Researcher: The target is an alpha-ketoglutarate-dependent dioxygenase, AlkB from Myxococcota, or possibly one domain of it.

Its sequence is: MLHGPVDRKAPRERIQLDAGSWVDVVRGFASDTERTFEWLLRSARWRQNRMIRGGRKVDDPRLDGMLTREQAESEPTLRFTRLVLDARYRVRLMGPALVHYRSGRDSMGLHRDDEMRWLDQTVIAGLAFGATRPFVLQSVRSKERHELLLAGGDLYVMGGRCQADWLHGVPKLEQCGPKISAVWRWTSRRGPPTTPYRERVGN

The starting nanobody is: EVQLQASGGGLVQAGGSLRLSCAASRSDLDVLYSGWYRQAPGKQRELVASIDNDDFTYYPDSVKGRFAISRDNAENTVYLQMNSLKPEDTAVYYCNTIYSGRGNFWGQGTQVTVSS

This is the structural model for those sequences.
Amino acid sequence: MLHGPVDRKAPRERIQLDAGSWVDVVRGFASDTERTFEWLLRSARWRQNRMIRGGRKVDDPRLDGMLTREQAESEPTLRFTRLVLDARYRVRLMGPALVHYRSGRDSMGLHRDDEMRWLDQTVIAGLAFGATRPFVLQSVRSKERHELLLAGGDLYVMGGRCQADWLHGVPKLEQCGPKISAVWRWTSRRGPPTTPYRERVGN
Amino acid sequence: EVQLQASGGGLVQAGGSLRLSCAASRSDLDVLYSGWYRQAPGKQRELVASIDNDDFTYYPDSVKGRFAISRDNAENTVYLQMNSLKPEDTAVYYCNTIYSGRGNFWGQGTQVTVSS
Repeated sequence: MLHGPVDRKAPRERIQLDAGSWVDVVRGFASDTERTFEWLLRSARWRQNRMIRGGRKVDDPRLDGMLTREQAESEPTLRFTRLVLDARYRVRLMGPALVHYRSGRDSMGLHRDDEMRWLDQTVIAGLAFGATRPFVLQSVRSKERHELLLAGGDLYVMGGRCQADWLHGVPKLEQCGPKISAVWRWTSRRGPPTTPYRERVGN
Repeated sequence: EVQLQASGGGLVQAGGSLRLSCAASRSDLDVLYSGWYRQAPGKQRELVASIDNDDFTYYPDSVKGRFAISRDNAENTVYLQMNSLKPEDTAVYYCNTIYSGRGNFWGQGTQVTVSS
């Protein structure tokens, strides 16, 4: 029987996107994810950020969630995930930042994490809770497209030059239950590791 | 702090209807999402309806077409209209609401019992 909320021995499948960019996928990495999903809803402070489109402020089609460091470390799934990731990728990840997709209407358009796209190496890891949803990667240059169907408990890790050479996103769906993603980040440069992802309102 | 009061449960025959209400104690907070969940004995709590601040709704297949969520911002109340009730809808029903800059709050349950 597993003694913790994560399976450190679950197979890691590497998708080599191109010479410098890769994604690792671990299916079923976390267990009992419905309990953790409810805890995340209850514990995080949620906001719907806004962006400028066509001269108007428009609500993002998703919620951003913030946990204190103490909260994140008190939740065993989040704590052990970070510890496994730090050890496996030999980095010190910051986070997690939380994203809540309330339904299939919520989404994240194809993008690169702006503060990281100028860097030669990054590690971005996500752990899924709740509904199964596609995670899309698309090459900036070739438009080659990969779709990862991520169920609750599945872990992905984008590495190498993914933020320089690939876009990623979570597309809208006609029908989908709620999902939360917990996201940890590291870059080869010292960044603002204690600062959550910034709003894009009023660029 | 914010309190949510769920009401409207009761005993109803199969095929009948009930309307649940979830009233918030405060009117000054920005609502981002409201949902209705249910929990039958020995089962996990499950979402049966949700509505976001743009009035998009979600229903799982088990209740789609029979349940309708709505809200009245002037009354700080979220409703669940339940039609064509079945014995398998028997459960304690809970509402929750996410407020911007705060978090997720839950009401106490209201029992719904559907007799055959």

Where does it sit?

Modeller: Numbering each chain sequentially, it covers the target's helix residues L41 and R42, strand residues R45 to R47 and L63, and loop residues including Q48, R102, R105 and Q175 to P178. All structures and outcomes here are predictions, untested by experiment.

Researcher: The binder's N104, in CDR3, rests against target L41 and R42. What does the swap N104E do?

Modeller: The mutant ranks far lower, with no reliable pose. A charge beside the hydrophobic L41 may cost more than the nearby arginine repays. The starting design remains our reference, the best so far.

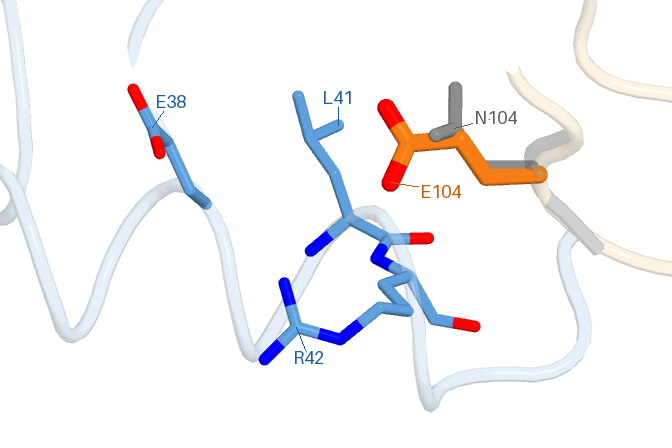
N104E overlaid on the reference pose near target E38, L41 and R42, with the old side chain gray, the new orange and the target blue. Only one of the repeated predictions is pictured each time, with dashes for its possible hydrogen bonds; the text goes by what most predictions agree on, which may be fewer bonds.

Researcher: Binder F56, in CDR2, lies against target R105. What about F56Q?

Modeller: That is expected to be a much weaker binder, and its placement is uncertain. An aromatic ring offers arginine a broad face, which glutamine probably cannot replace.

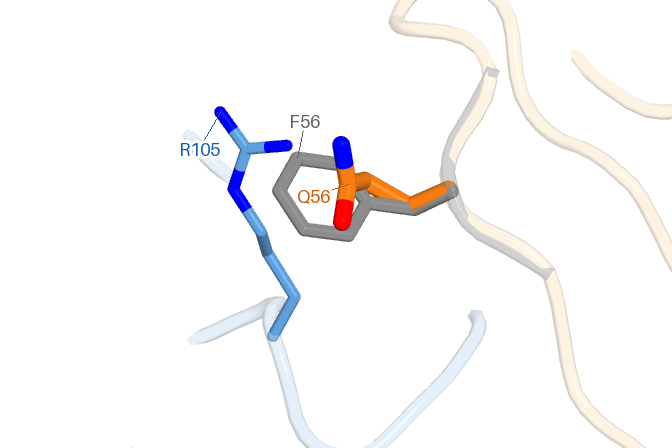
F56Q overlaid on the reference pose beside target R105.

Researcher: And F56D/Y58V? Besides F56 on R105, that changes binder Y58, which covers target C176 and G177.

Modeller: It ranks far below the reference, without a dependable pose. Losing both CDR2 rings likely strips away packing surface, though neither swap can be blamed alone.

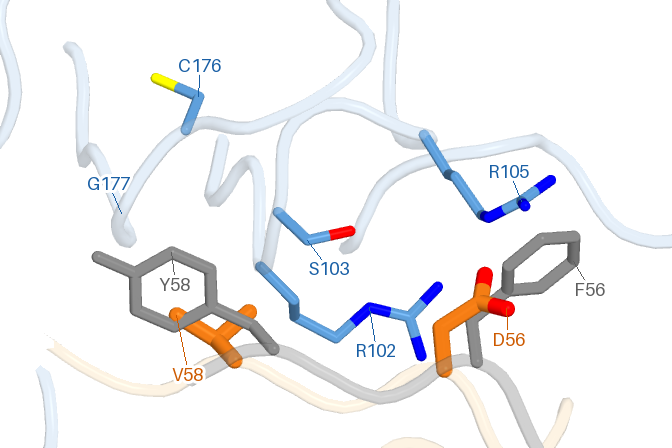
F56D/Y58V with target R102, S103, R105, C176 and G177.

Researcher: In CDR1, binder L32 touches target R47, Q48 and L63, and its backbone hydrogen-bonds to target R102. How does L32I fare?

Modeller: Much weaker binding is predicted, with no clear docking. Isoleucine is equally hydrophobic but branches nearer the backbone, so shape may matter here.

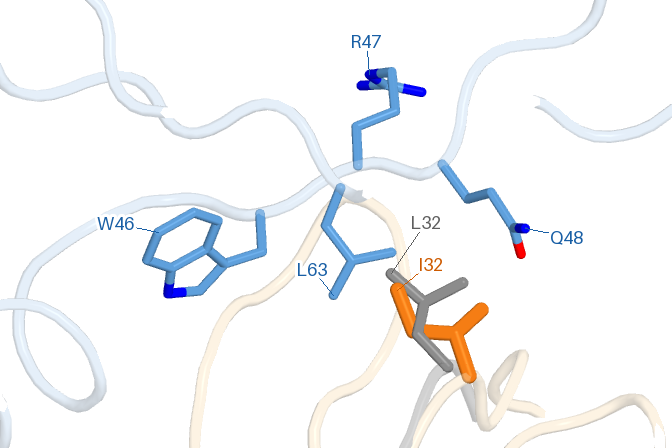
L32I with target W46, R47, Q48 and L63.

Researcher: What about S50W/S100Y? Binder S50, in CDR2, grazes target R102, while S100, in CDR3, grazes target W46 and R47.

Modeller: The pair ranks far lower and has no trustworthy pose. Either bulky ring could crowd the interface, but their effects can't be separated.

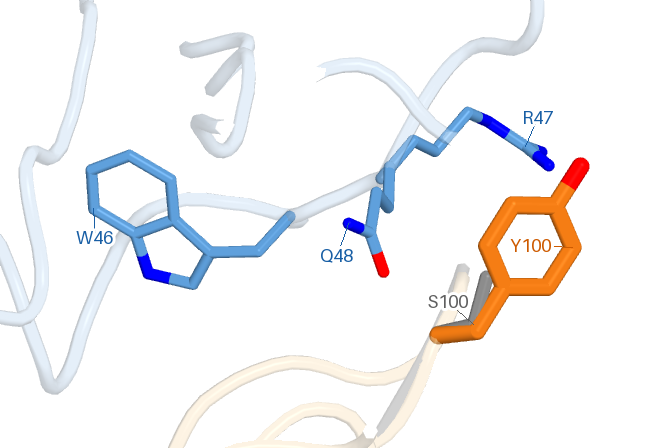
S100Y overlaid on the reference pose near target W46, R47 and Q48.

Researcher: Back to the binder's leucine against target R47, Q48 and L63: L32Y?

Modeller: Again we expect a much weaker binder, with its position unresolved. Tyrosine may be too large for the space leucine fills.

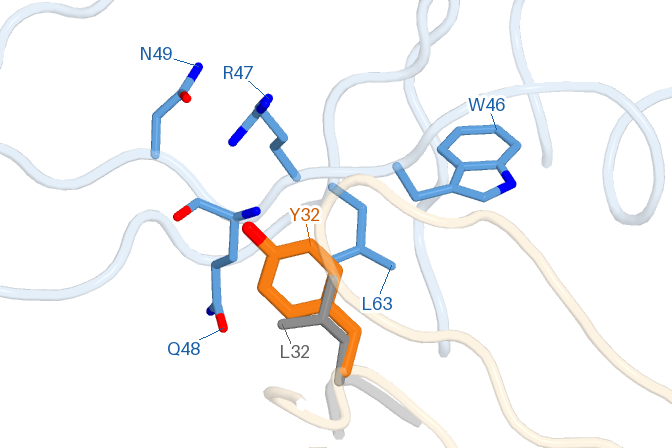
L32Y overlaid on the reference pose among target W46, R47, Q48 and L63.

Researcher: And L32D, putting an acid at that same spot by target R47?

Modeller: It falls far down the ranking, also without a credible pose. Aspartate gives up the nonpolar contact with target L63. Together, these mutants suggest that both leucine's shape and its hydrophobicity count.

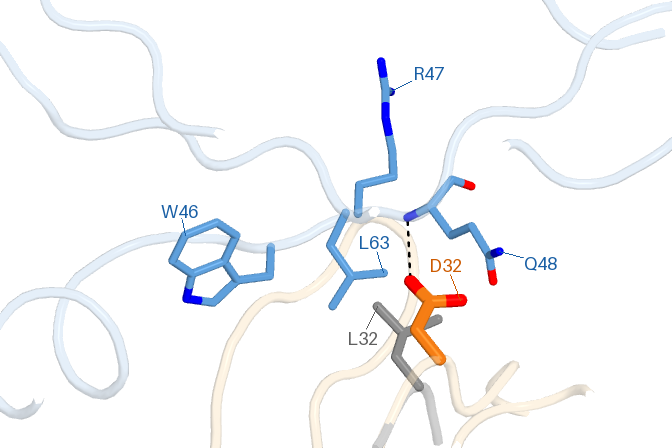
L32D with target W46, R47, Q48 and L63.

Researcher: Binder N53, in CDR2, hydrogen-bonds to target Q48 and R102. What happens with N53Y?

Modeller: The mutant ranks much lower, and no convincing arrangement emerges. A small amide can both donate and accept hydrogen bonds, and the longer tyrosine probably cannot bridge those partners.

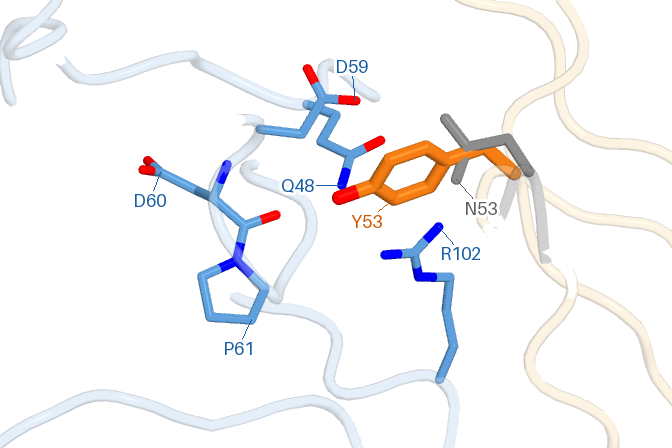
N53Y overlaid on the reference pose near target Q48, D60 and R102.

Researcher: What about G101D/R102A in CDR3? Binder G101 makes backbone hydrogen bonds to target R45 and W46, and the binder's own R102 only brushes target A44 to W46.

Modeller: It ranks about level, so the reference stays. D101 keeps the backbone bond with W46 and adds a salt bridge to target R47, but loses the bond to R45, which A102 merely skims. Gains and losses may cancel.

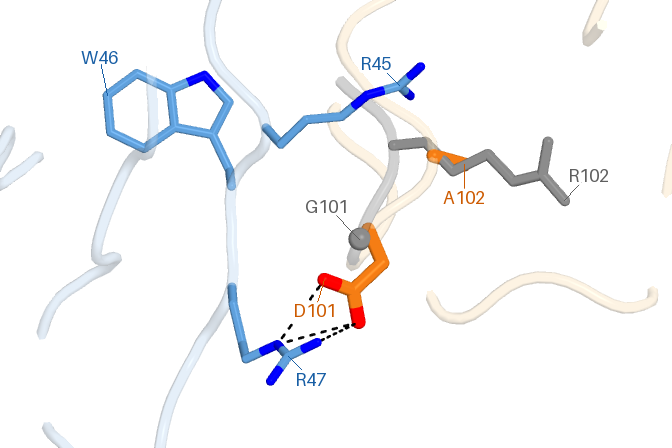
G101D/R102A with target R45, W46 and R47.

Researcher: Binder G103, further along CDR3, has only slight contact with target A44 and W46. G103L?

Modeller: That is expected to be a far weaker binder, with no settled pose. The loop may need glycine's flexibility, or lack room for leucine.

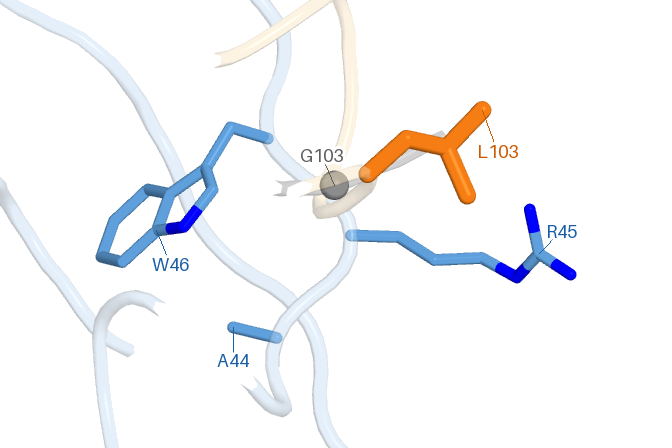
G103L overlaid on the reference pose near target A44, R45 and W46.

Researcher: And F56E/G103S, replacing both that glycine and the binder's ring on target R105?

Modeller: It ranks far lower and cannot be placed reliably. Either swap could be responsible, though every mutant lacking F56 has fared poorly, consistent with R105 favoring a ring here.

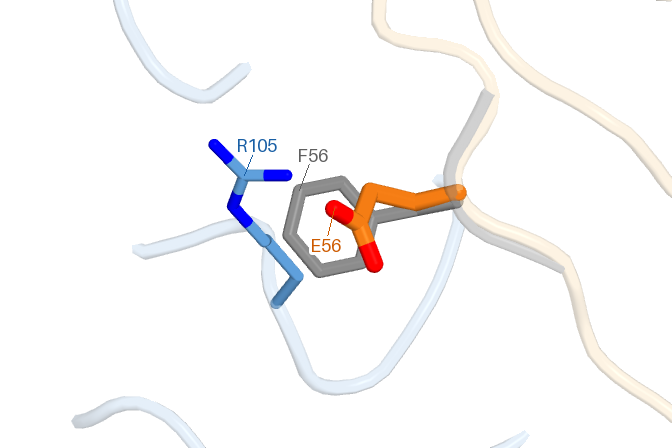
F56E overlaid on the reference pose beside target R105.

Researcher: Binder I98, in CDR3, nestles against target W46 and L63. What does I98H give?

Modeller: A much weaker predicted binder, with an uncertain pose. Those neighbors form a hydrophobic patch that probably suits isoleucine better than a polar ring.

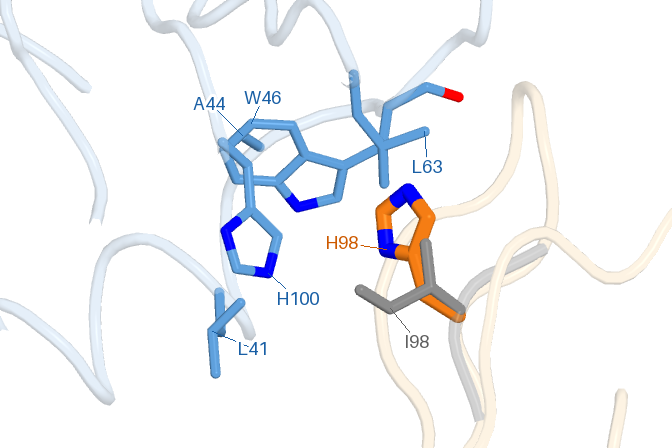
I98H overlaid on the reference pose near target L41, W46, L63 and H100.

Researcher: What about S100D, at the binder serine that grazes target W46 and R47?

Modeller: It ranks higher and becomes the reference. D100 hydrogen-bonds to the backbone of target Q48, and binder R102 gains a backbone-to-backbone bond with target W46. The acid plausibly anchors CDR3 along this arginine-rich strand.

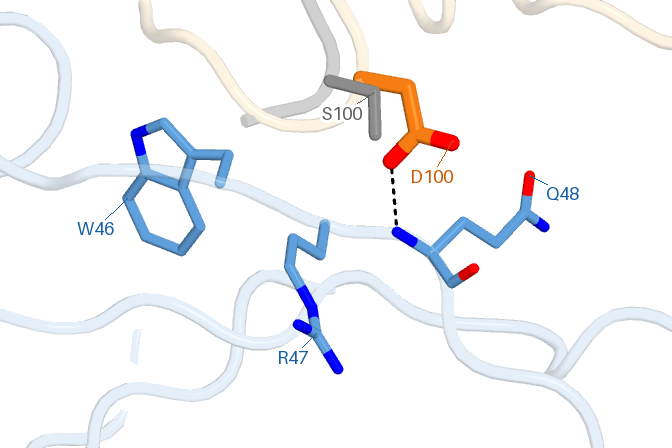
S100D with target W46, R47 and Q48.

Researcher: Binder Y33, in CDR1, leans on target R102. How does Y33N compare?

Modeller: It ranks far below the S100D reference, with no reliable docking. Asparagine likely offers too little surface to cradle the arginine.

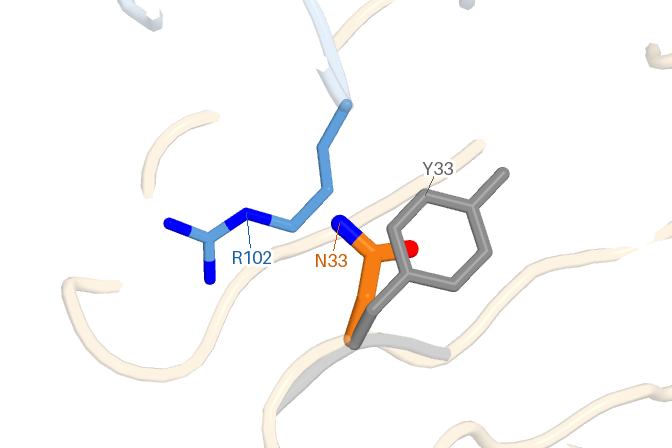
Y33N overlaid on the reference pose beside target R102.

Researcher: And Y58F/N104L? In this reference, binder Y58 covers target Q175 to G177, and N104 touches target L41.

Modeller: This is expected to be a stronger binder, and both swaps carry forward. Each keeps its partners, while the binder's framework R45 loses contact with target E38. Leucine may suit L41 better, and the tyrosine hydroxyl seems dispensable, but neither swap is isolated.

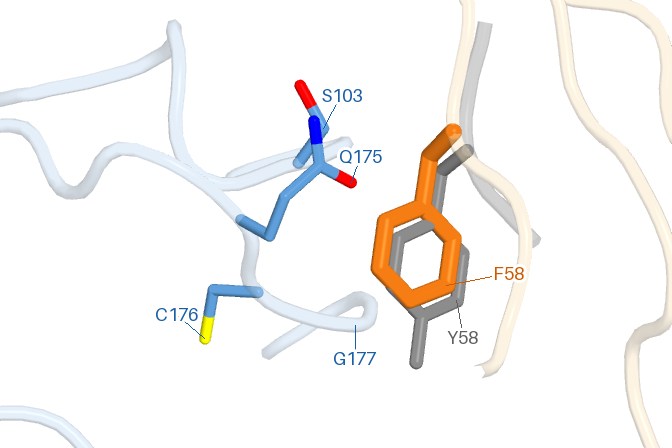
Y58F with target S103, Q175, C176 and G177.

Researcher: Binder D52, in CDR2, contacts target R102 but lies near the like-charged target D106. What about D52I?

Modeller: The mutant ranks far lower. I52 still touches R102, but binder N53 loses its hydrogen bonds to target Q48 and R102, and binder D100 loses contact with target R47. The aspartate may organize this polar network, outweighing any repulsion.

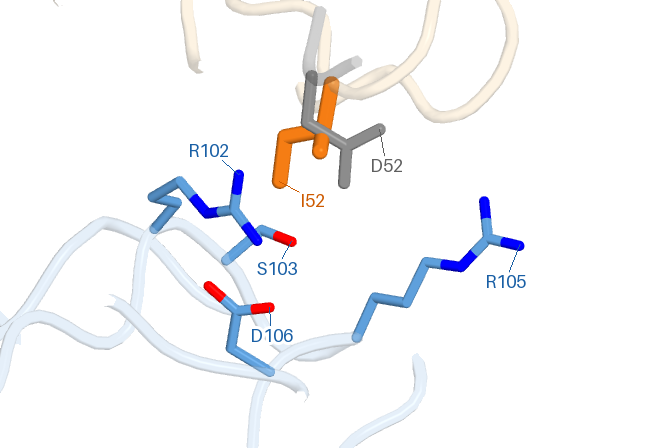
D52I with target R102, S103, R105 and D106.

Researcher: Binder D100 now lies against target R47 and bonds to the Q48 backbone. What does D100E do?

Modeller: It ranks higher and takes over as the reference. E100 keeps both interactions. Binder L32 trades target Q48 for W46, and the binder's framework W106 gains packing and a hydrogen bond with target E38. The longer side chain may let the nanobody settle differently.

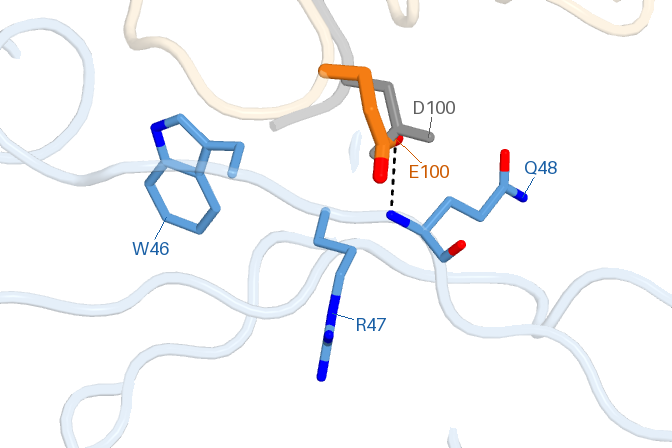
D100E with target W46, R47 and Q48.

Researcher: Which design is best overall?

Modeller: The one carrying Y58F/S100E/N104L relative to the start. It ranks far above the starting design, and its interface is predicted with confidence.

Its sequence is: EVQLQASGGGLVQAGGSLRLSCAASRSDLDVLYSGWYRQAPGKQRELVASIDNDDFTFYPDSVKGRFAISRDNAENTVYLQMNSLKPEDTAVYYCNTIYEGRGLFWGQGTQVTVSS

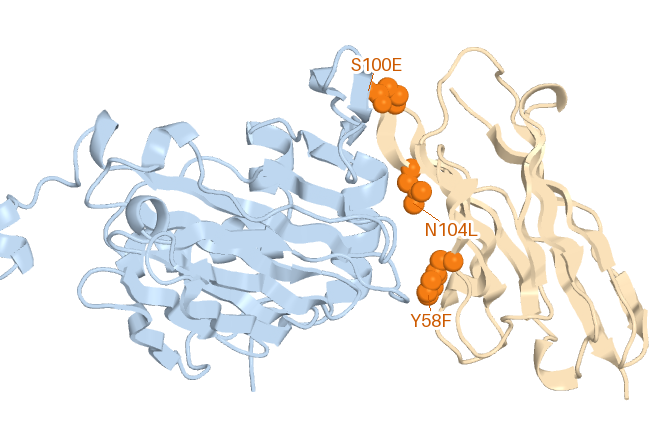
The final complex, with the target pale blue, the binder pale orange and side chains differing from the start as orange spheres.

Researcher: So what does this target want from a binder?

Modeller: The predictions favor well-fitted hydrophobic side chains, binder L32 and I98, against target W46 and L63. They favor aromatic rings at binder 33 and 56, against target R102 and R105. A ring at binder 58 over target Q175 to G177 and leucine at 104 against target L41 are favored as a pair.

Among polar contacts, they favor binder D52 and N53 around target R102, and an acid at binder 100, preferably glutamate, reaching the target's Q48 backbone. CDR3 also pairs backbone to backbone with target W46, and glycine is the safest choice at binder 103.

They argue against reshaping binder L32, removing those rings, adding bulk at 53 or 103, making 52 hydrophobic or putting histidine at 98. Nor is a nearby arginine reason enough for an acid: the mutants with one at binder 32, 56 or 104 all rank far lower.